Scientist: Which surface of the target does the binder cover?

Colleague: A patch of strands, loops and a little helix on a copper-binding protein from an unclassified Sulfurimonas. The sequence may represent just one domain.

Scientist: Here is the target: MAATGTVKSIAANHESLRIFHDPIPSLKWPAMNMEFIVKDHNLTHTLEVGDKVKFEFIPGESGNMIVKIGK

And here is the starting nanobody: QVQLVESGGGSVQAGGSLRLSCAASGSDFSLLIMGWYRQAPGKQRELVAAINIIDYTEYADFVKGRFTISRDNAKNTVYLQMNSLKPEDTAVYYCKAIGYSLTPDAERYDYWGQGTQVTVSS

The predicted pose of the binder on its target:
């Protein structure tokens, strides 16, 4: 799933971040502040709170896992 | 509040098949991530399969290839087709639903069924 949004927080261990994402019509999701899971910590090491991002994620049972993210 | 009712469990010989169903009510089913878990005596509950709202599926390594998860949004039902059953598949199988509040500060909600027994004899 492709999405855009603004980084709201980054966990200290870089295992997750919160993004206020723009609406995602294909999921019927409005704009929401949501937690996203990060397994590859290299994806987030250049990100800061307040950054506007484009990202791809997989919605899933264990959470919404980031597969790509960038400014 | 989501309610989940499992059915289709029972006893079967090794190599046999069962189809589990889980009917959901109380929320928009098309917006729920659905899953099946199992718990054998003395073991922790473990994921078997999940299907998200765009039909992306996840399977535990131990069941991949033998079981198929599917959903029918018109019937508010998720299924688990279980083929080539083994005695080690004996467990209580639980339906799970995952939803989000769809509000600016989204909250995740998990809902569980009461479980259905599957017994596979050799």
């Amino acid at each position: 799933m492709a999405a855009t949004g603004t980084v709201k927080s980054i966990a200290a261990n870089h295992e997750s971040l919160r993004i206020f994402h723009d609406p995602i019509p294909s999921l019927k999701w409005p704009a929401m502040n949501m937690e996203f899971i990060v397994k590859d910590h290299n994806l987030t090491h250049t990100l800061e709170v307040g950054d506007k991002v484009k990202f791809e994620f997989i919605p899933g049972e264990s959470g919404n896992m980031i597969v790509k993210i960038g400014k | 509040q989501v309610q989940l009712v499992e059915s289709g469990g029972g006893s079967v010989q090794a190599g046999g098949s069962l189809r589990l169903s889980c009917a959901a009510s109380g929320s928009d089913f098309s917006l729920l991530i659905m899953g099946w878990y199992r718990q054998a005596p003395g073991k922790q509950r473990e994921l078997v399969a999940a299907i998200n709202i765009i039909d992306y599926t996840e399977y535990a390594d131990f069941v991949k290839g033998r079981f198929t998860i599917s959903r029918d949004n018109a019937k508010n039902t998720v299924y688990l087709q279980m083929n080539s059953l083994k005695p080690e598949d004996t467990a209580v199988y639980y339906c799970k639903a995952i939803g989000y509040s769809l509000t600016p500060d989204a909250e995740r909600y998990d809902y569980w069924g009461q479980g259905t027994q599957v017994t596979v004899s050799s």

Colleague: Numbering runs sequentially along each chain, with no antibody scheme. All structures and binding predictions here are computed, not measured. Each variant is compared with the working design, the best so far.

Scientist: What do I33Y in CDR1 and N52G in CDR2 do?

Colleague: The pair ranks worse. Binder Ile33 lies against target Pro59 and Gly60, and binder Asn52 hydrogen-bonds to the Pro59 backbone. Tyrosine adds bulk and glycine removes a side chain, but the variant cannot be placed reliably, so the cause is unclear.

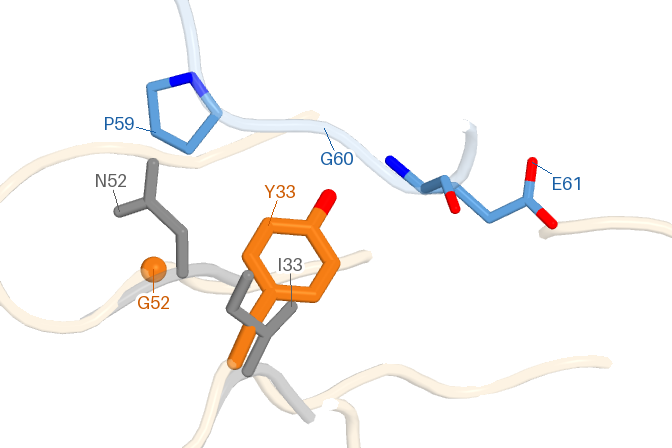
I33Y and N52G near target Pro59, Gly60 and Glu61, with old side chains gray, new ones orange and target residues blue. These views use one predicted model apiece and draw its polar contacts as dashes; the discussion ignores those that don't recur across predictions.

Scientist: And Y56F in CDR2, with Y100F and R108Q in CDR3?

Colleague: That is computed to be unfavorable, with no dependable pose. Binder Tyr56 touches target Ile58, while Tyr100 covers target Trp29 and Met34 and hydrogen-bonds to Asn64. Phenylalanine lacks the hydroxyl, and glutamine may not reproduce Arg108's bond to the target's Glu61 backbone.

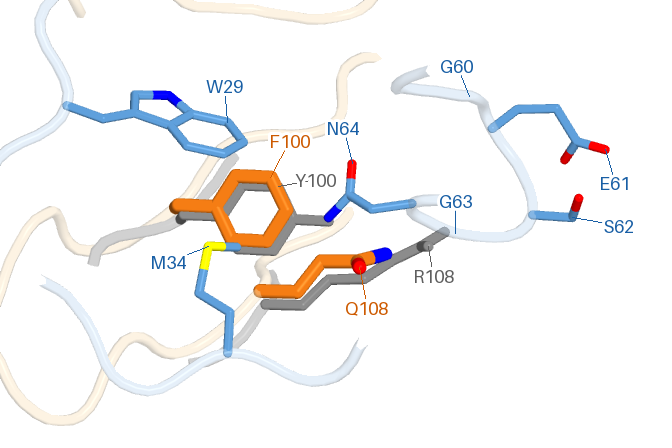
Y100F and R108Q beside target Trp29, Met34, Glu61 and Asn64.

Scientist: What about I33S, E58I in CDR2 and K96R in CDR3?

Colleague: They rank worse, and the placement is uncertain. Serine offers target Pro59 less surface, isoleucine cannot make Glu58's hydrogen bond to the target's Glu61 backbone, and arginine reshapes Lys96, the salt-bridge partner of Glu61. Any could matter.

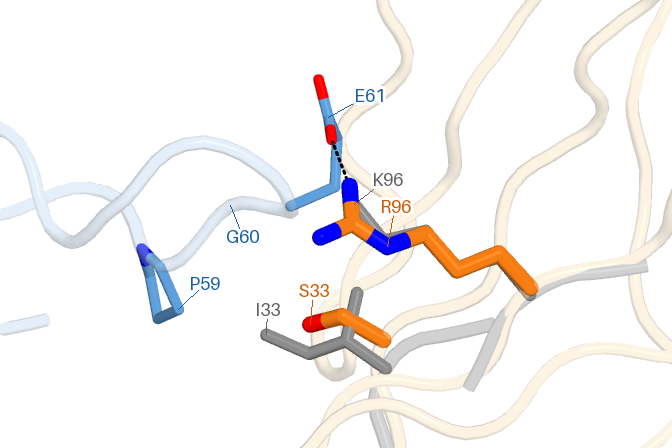
I33S and K96R near target Pro59, Gly60 and Glu61.

Scientist: How do S30T in CDR1 and N52S fare?

Colleague: This variant ranks better and becomes the working design. Binder residue 30 still just grazes target Lys28. Ser52 gives up the hydrogen bond to target Pro59, while binder Ile54 gains contact with that proline. Perhaps the smaller serine lets CDR2 settle closer.

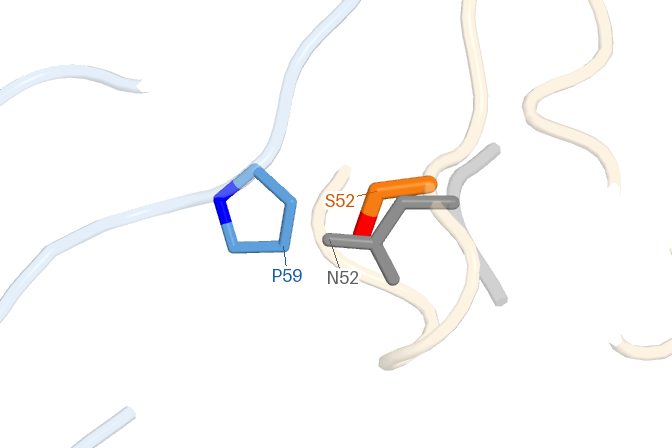
N52S next to target Pro59.

Scientist: Suppose we add E58L, Y100M and, also in CDR3, L102V.

Colleague: It ranks far worse and has no trustworthy pose. Binder Leu102 normally rests against target Trp29, Pro30 and Met32. Shortening it while removing Tyr100's ring and Glu58's carboxylate may take away too much.

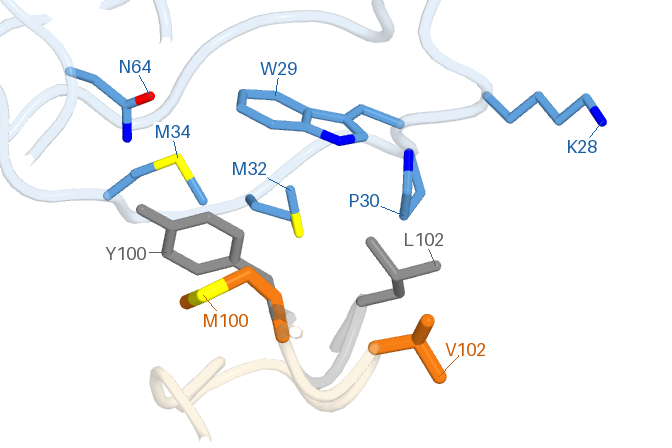
Y100M and L102V, laid onto the earlier pose, near target Trp29, Pro30, Met32 and Met34.

Scientist: What happens with T30S and R108Y?

Colleague: The combination is computed to be unfavorable. Residue 30's contact is unchanged, but Tyr108 only brushes target Glu61, without arginine's backbone hydrogen bond. Binder Tyr37, in the framework, stops nestling against Glu61, and Ala106 loses its backbone pairing with target Asn33, suggesting that CDR3 shifts.

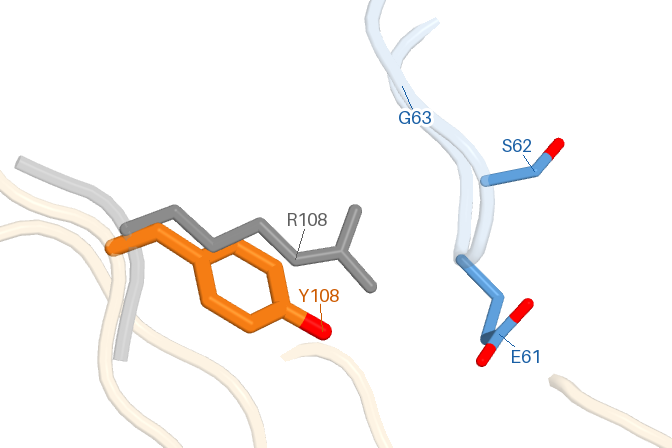
R108Y beside target Glu61, Ser62 and Gly63.

Scientist: And L31T in CDR1, with Y100I and L102A?

Colleague: Together they rank worse. Thr31 keeps the contact with target Lys28, but Ile100 reaches only Trp29, and Ala102 only Pro30. Binder Arg108 gains a bond to the target's Gly60 backbone, while Tyr37 loses its close fit on Glu61. Leaving the target's methionines less covered is a plausible cost.

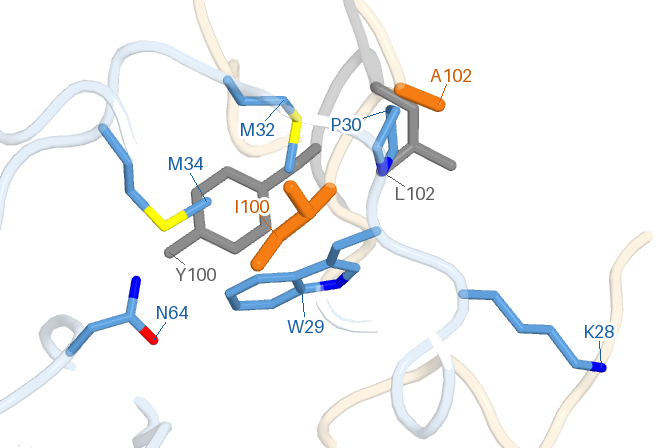
Y100I and L102A near target Trp29, Pro30, Met32 and Met34.

Scientist: How about the charge swaps T30E and E58K?

Colleague: They rank worse. Glu30 hardly meets target Lys28, which loses its salt bridge to binder Asp28. Lys58 forms a salt bridge with target Glu61, and binder Ile33 gains contact there, but Lys96's bridge and Tyr37's packing disappear. The new lysine seems to displace existing partners.

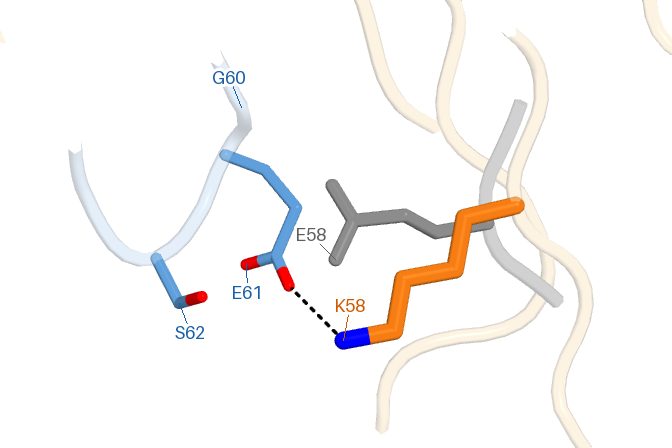
E58K beside target Gly60, Glu61 and Ser62.

Scientist: What of T30D, with T103L in CDR3?

Colleague: The variant is computed to be unfavorable. Asp30 has no lasting contact, and Leu103 skims target Met32, where threonine skims both Ala31 and Met32. Such marginal contacts don't explain the result.

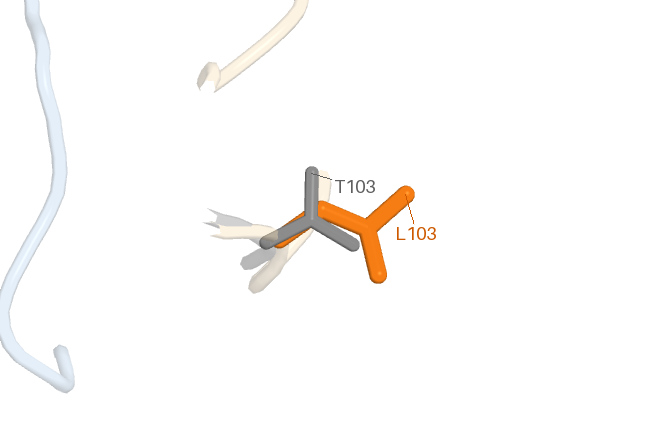
T103L, with no target residue close enough to draw.

Scientist: Take I54F in CDR2, with L102W and D105G in CDR3.

Colleague: Those rank far worse, with no reliable placement. Binder Ile54 fits against target Met1 and Pro59, and Asp105 lightly touches Asn33. The larger rings may crowd their sites, or glycine may loosen the loop.

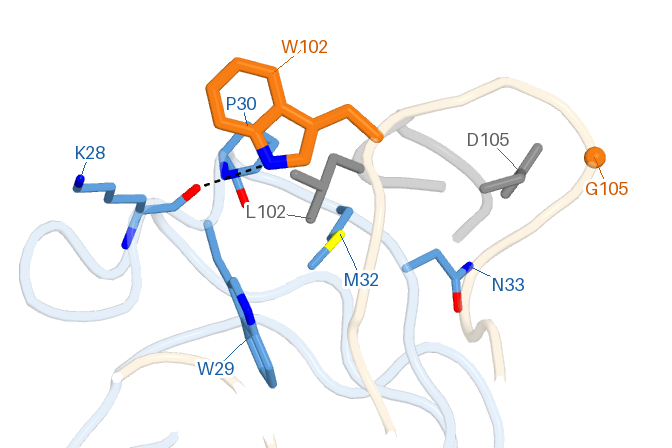
L102W and D105G near target Trp29, Pro30, Met32 and Asn33.

Scientist: What do L31K and L102I give?

Colleague: A variant that ranks worse. Lys31 still lies along target Lys28, bringing like charges close. Ile102 retains target Pro30 but loses Trp29 and Met32, so leucine's branching pattern may fit better.

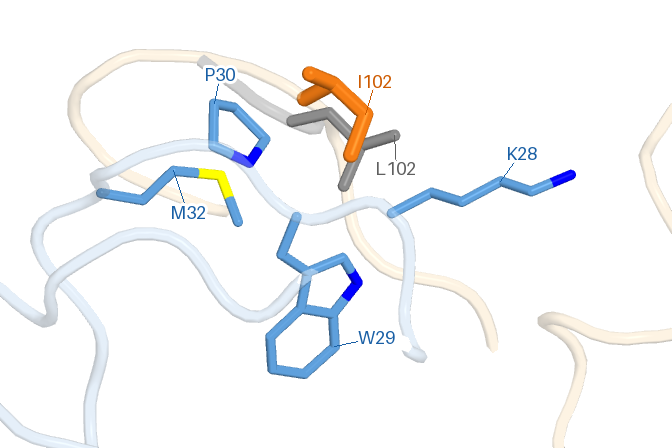
L102I beside target Trp29, Pro30 and Met32.

Scientist: And L102F with R108S?

Colleague: This is computed to be strongly unfavorable, and no convincing pose emerges. A rigid ring may not fit leucine's spot by target Trp29 and Met32, and serine is probably too short for arginine's bond to the target backbone.

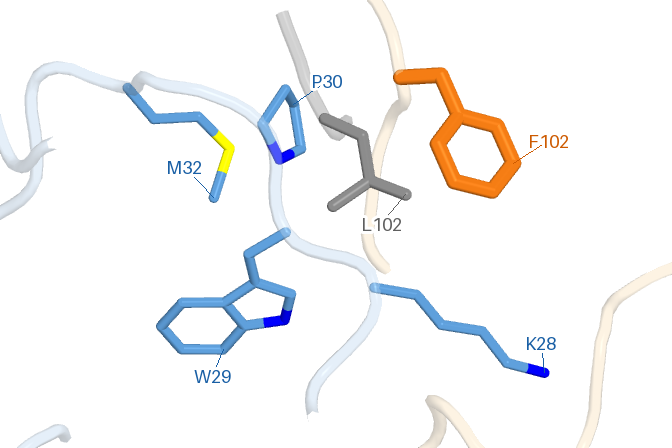
L102F, laid onto the earlier pose, near target Trp29, Pro30 and Met32.

Scientist: What about S101T and P104L, both in CDR3?

Colleague: They are computed to be favorable, and both carry forward. Leu104 keeps proline's backbone hydrogen bond with target Asn33 and adds contact with Phe20. Thr101 grazes target Met32, where serine has no steady partner. Leucine against an aromatic ring is a plausible gain, though neither swap is tested alone.

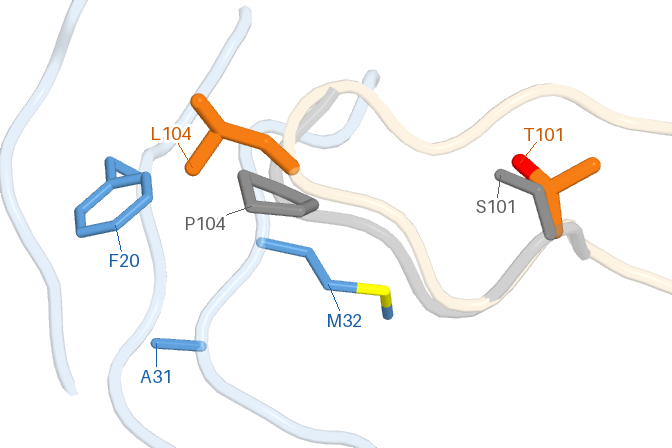
P104L and S101T near target Phe20, Ala31 and Met32.

Scientist: How does T30E do alongside I98Y in CDR3?

Colleague: It ranks far worse. Glu30 turns threonine's hydrogen bond with target Lys28 into a salt bridge. Tyr98 keeps isoleucine's contact with target Glu61 and adds packing and a backbone bond at Gly60, while binder Arg108 bridges to Glu61. These apparent gains leave the drop unexplained.

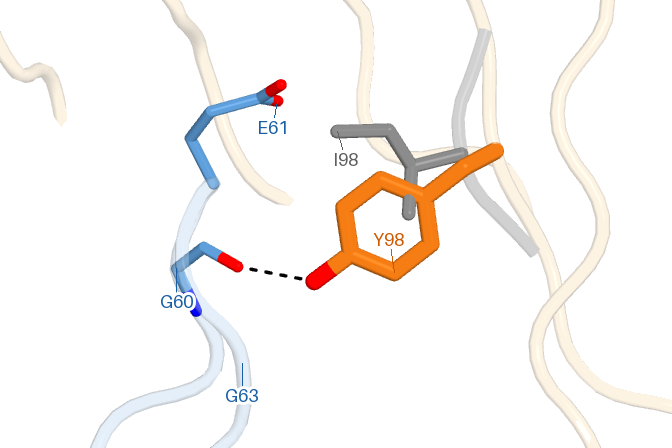
I98Y beside target Gly60, Glu61 and Gly63.

Scientist: And D28E in CDR1, with E58K?

Colleague: The pair ranks worse. Lengthening binder Asp28 breaks its salt bridge with target Lys28. Lys58 again pairs with target Glu61 while Lys96's bridge and Tyr37's packing vanish, which supports the idea of competition.

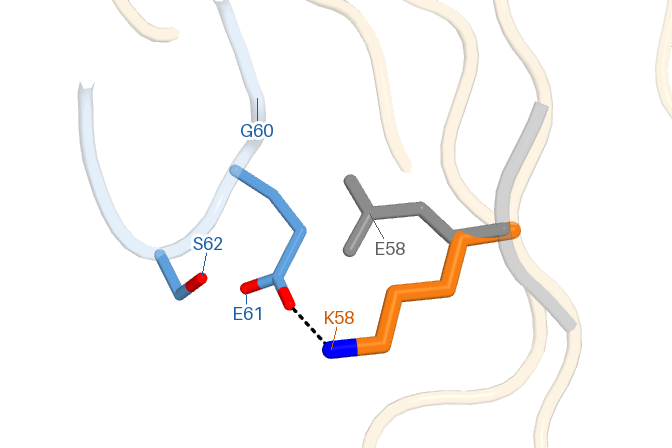
E58K near target Gly60, Glu61 and Ser62.

Scientist: What comes of T30S with I33T?

Colleague: This ranks better and is the new working design. Ser30 preserves the hydrogen bond to target Lys28. Thr33 only brushes target Gly60 and Glu61, giving up isoleucine's snug contact, but binder Ser52 now rests on Pro59 and bonds to its backbone, and Ile53 reaches Trp29. A smaller residue 33 may let CDR2 move in.

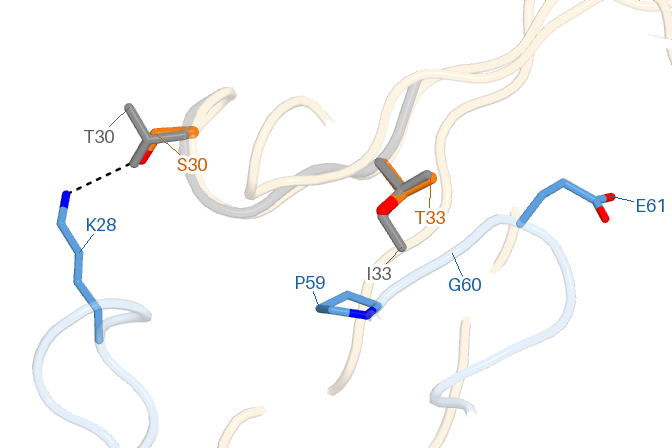
I33T and T30S near target Lys28, Pro59, Gly60 and Glu61.

Scientist: What if CDR3 takes A106K and R108K?

Colleague: The result ranks far worse, without a credible pose. Binder Ala106 tucks against target Met32 and Met34 while pairing with the Asn33 backbone, probably leaving little room for a long, charged chain. Lys108 keeps its charge but lacks arginine's broad hydrogen-bonding group.

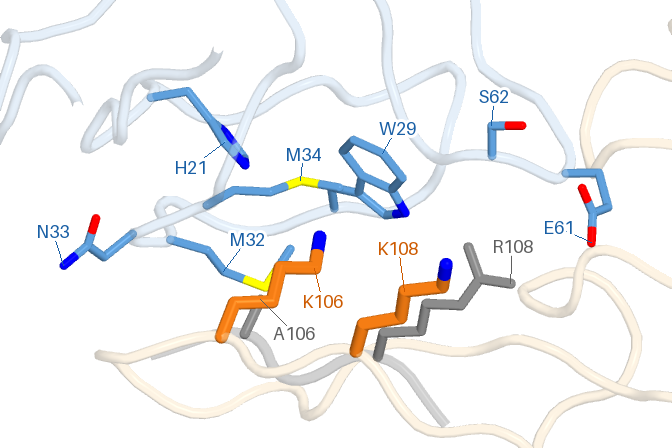
A106K and R108K near target Met32, Asn33, Met34 and Glu61.

Scientist: And I53W in CDR2, with D105Y and R108Y?

Colleague: These are computed to be strongly unfavorable, and the binder's position is unresolved. Ile53 sits among target Leu27, Trp29 and Pro59, where tryptophan may be too large. The tyrosines replace side chains that hydrogen-bond to target Asn33 and the Glu61 backbone.

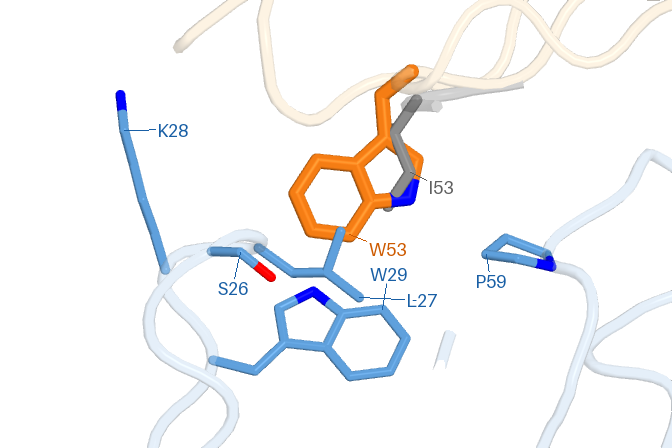
I53W, laid onto the earlier pose, near target Leu27, Trp29 and Pro59.

Scientist: How do S30T and L32P in CDR1 fare with G99A in CDR3?

Colleague: They rank better and are kept. Thr30 moves from target Lys28 to Trp29, touching it and hydrogen-bonding to it. Pro32 meets target Trp29 and Pro59, where leucine has no steady contact. Residue 99 has none before or after.

Binder Thr33 now hugs target Gly60 and bonds to its backbone, and Tyr100 leans on Asn64. Binder Asp28 and Leu31 release target Lys28, and Ser52 loses its hydrogen bond. Proline may reshape CDR1 toward the hydrophobic surface, though the swaps cannot be separated.

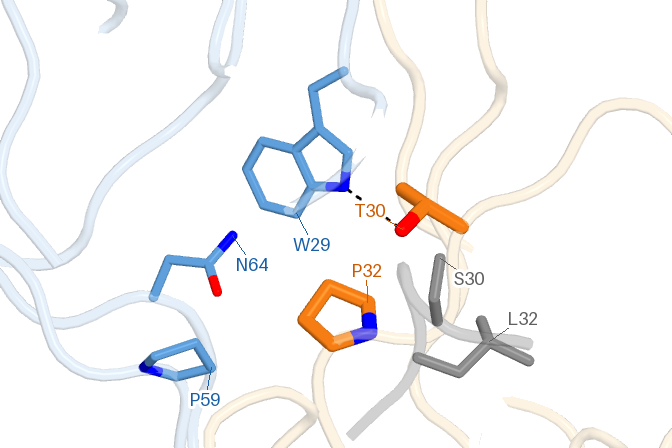
S30T and L32P, with the old binder laid onto the new pose, near target Trp29, Pro59 and Asn64.

Scientist: Which design is best overall?

Colleague: That one, carrying S30T, L32P, I33T, N52S, G99A, S101T and P104L. It ranks far better than the start, with a confidently predicted interface. Its sequence is: QVQLVESGGGSVQAGGSLRLSCAASGSDFTLPTMGWYRQAPGKQRELVAAISIIDYTEYADFVKGRFTISRDNAKNTVYLQMNSLKPEDTAVYYCKAIAYTLTLDAERYDYWGQGTQVTVSS

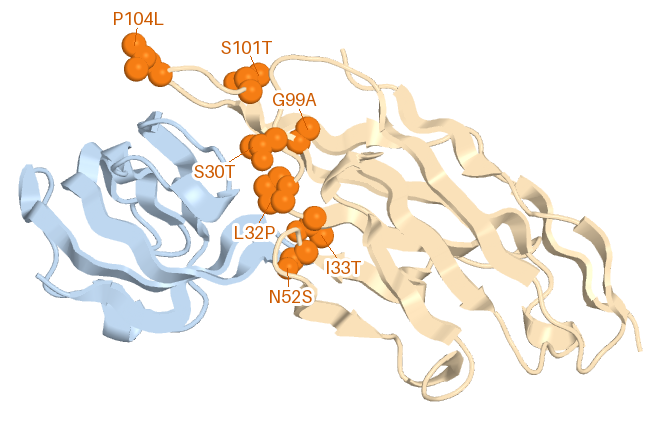
The final complex, with the target pale blue, the binder pale orange and side chains that differ from the start as orange spheres.

Scientist: So what does this target want from a binder?

Colleague: The predictions favor compact side chains around target Trp29, Pro59 and Gly60: binder Thr30, Pro32, Thr33 and Ser52, supported by hydrophobic Ile53 and Ile54. Target Glu61 is held by binder Tyr37, Leu47 and Glu58, with Arg108 bonding to the neighboring Ser62 backbone.

In CDR3, they favor aromatic Tyr100, aliphatic Leu102 and small Ala106 over the target's methionines. Binder Leu104 and Ala106 pair with the target's Asn33 backbone, and acidic Asp105 forms a salt bridge with target Arg18.

They discourage replacing binder Glu58, Tyr100, Leu102 or Arg108, putting an acid at 30, or adding bulk at 53, 54, 98 or 106. Those swaps all come in combinations, so each warning is tentative, and a new salt bridge is no guarantee of better predicted binding.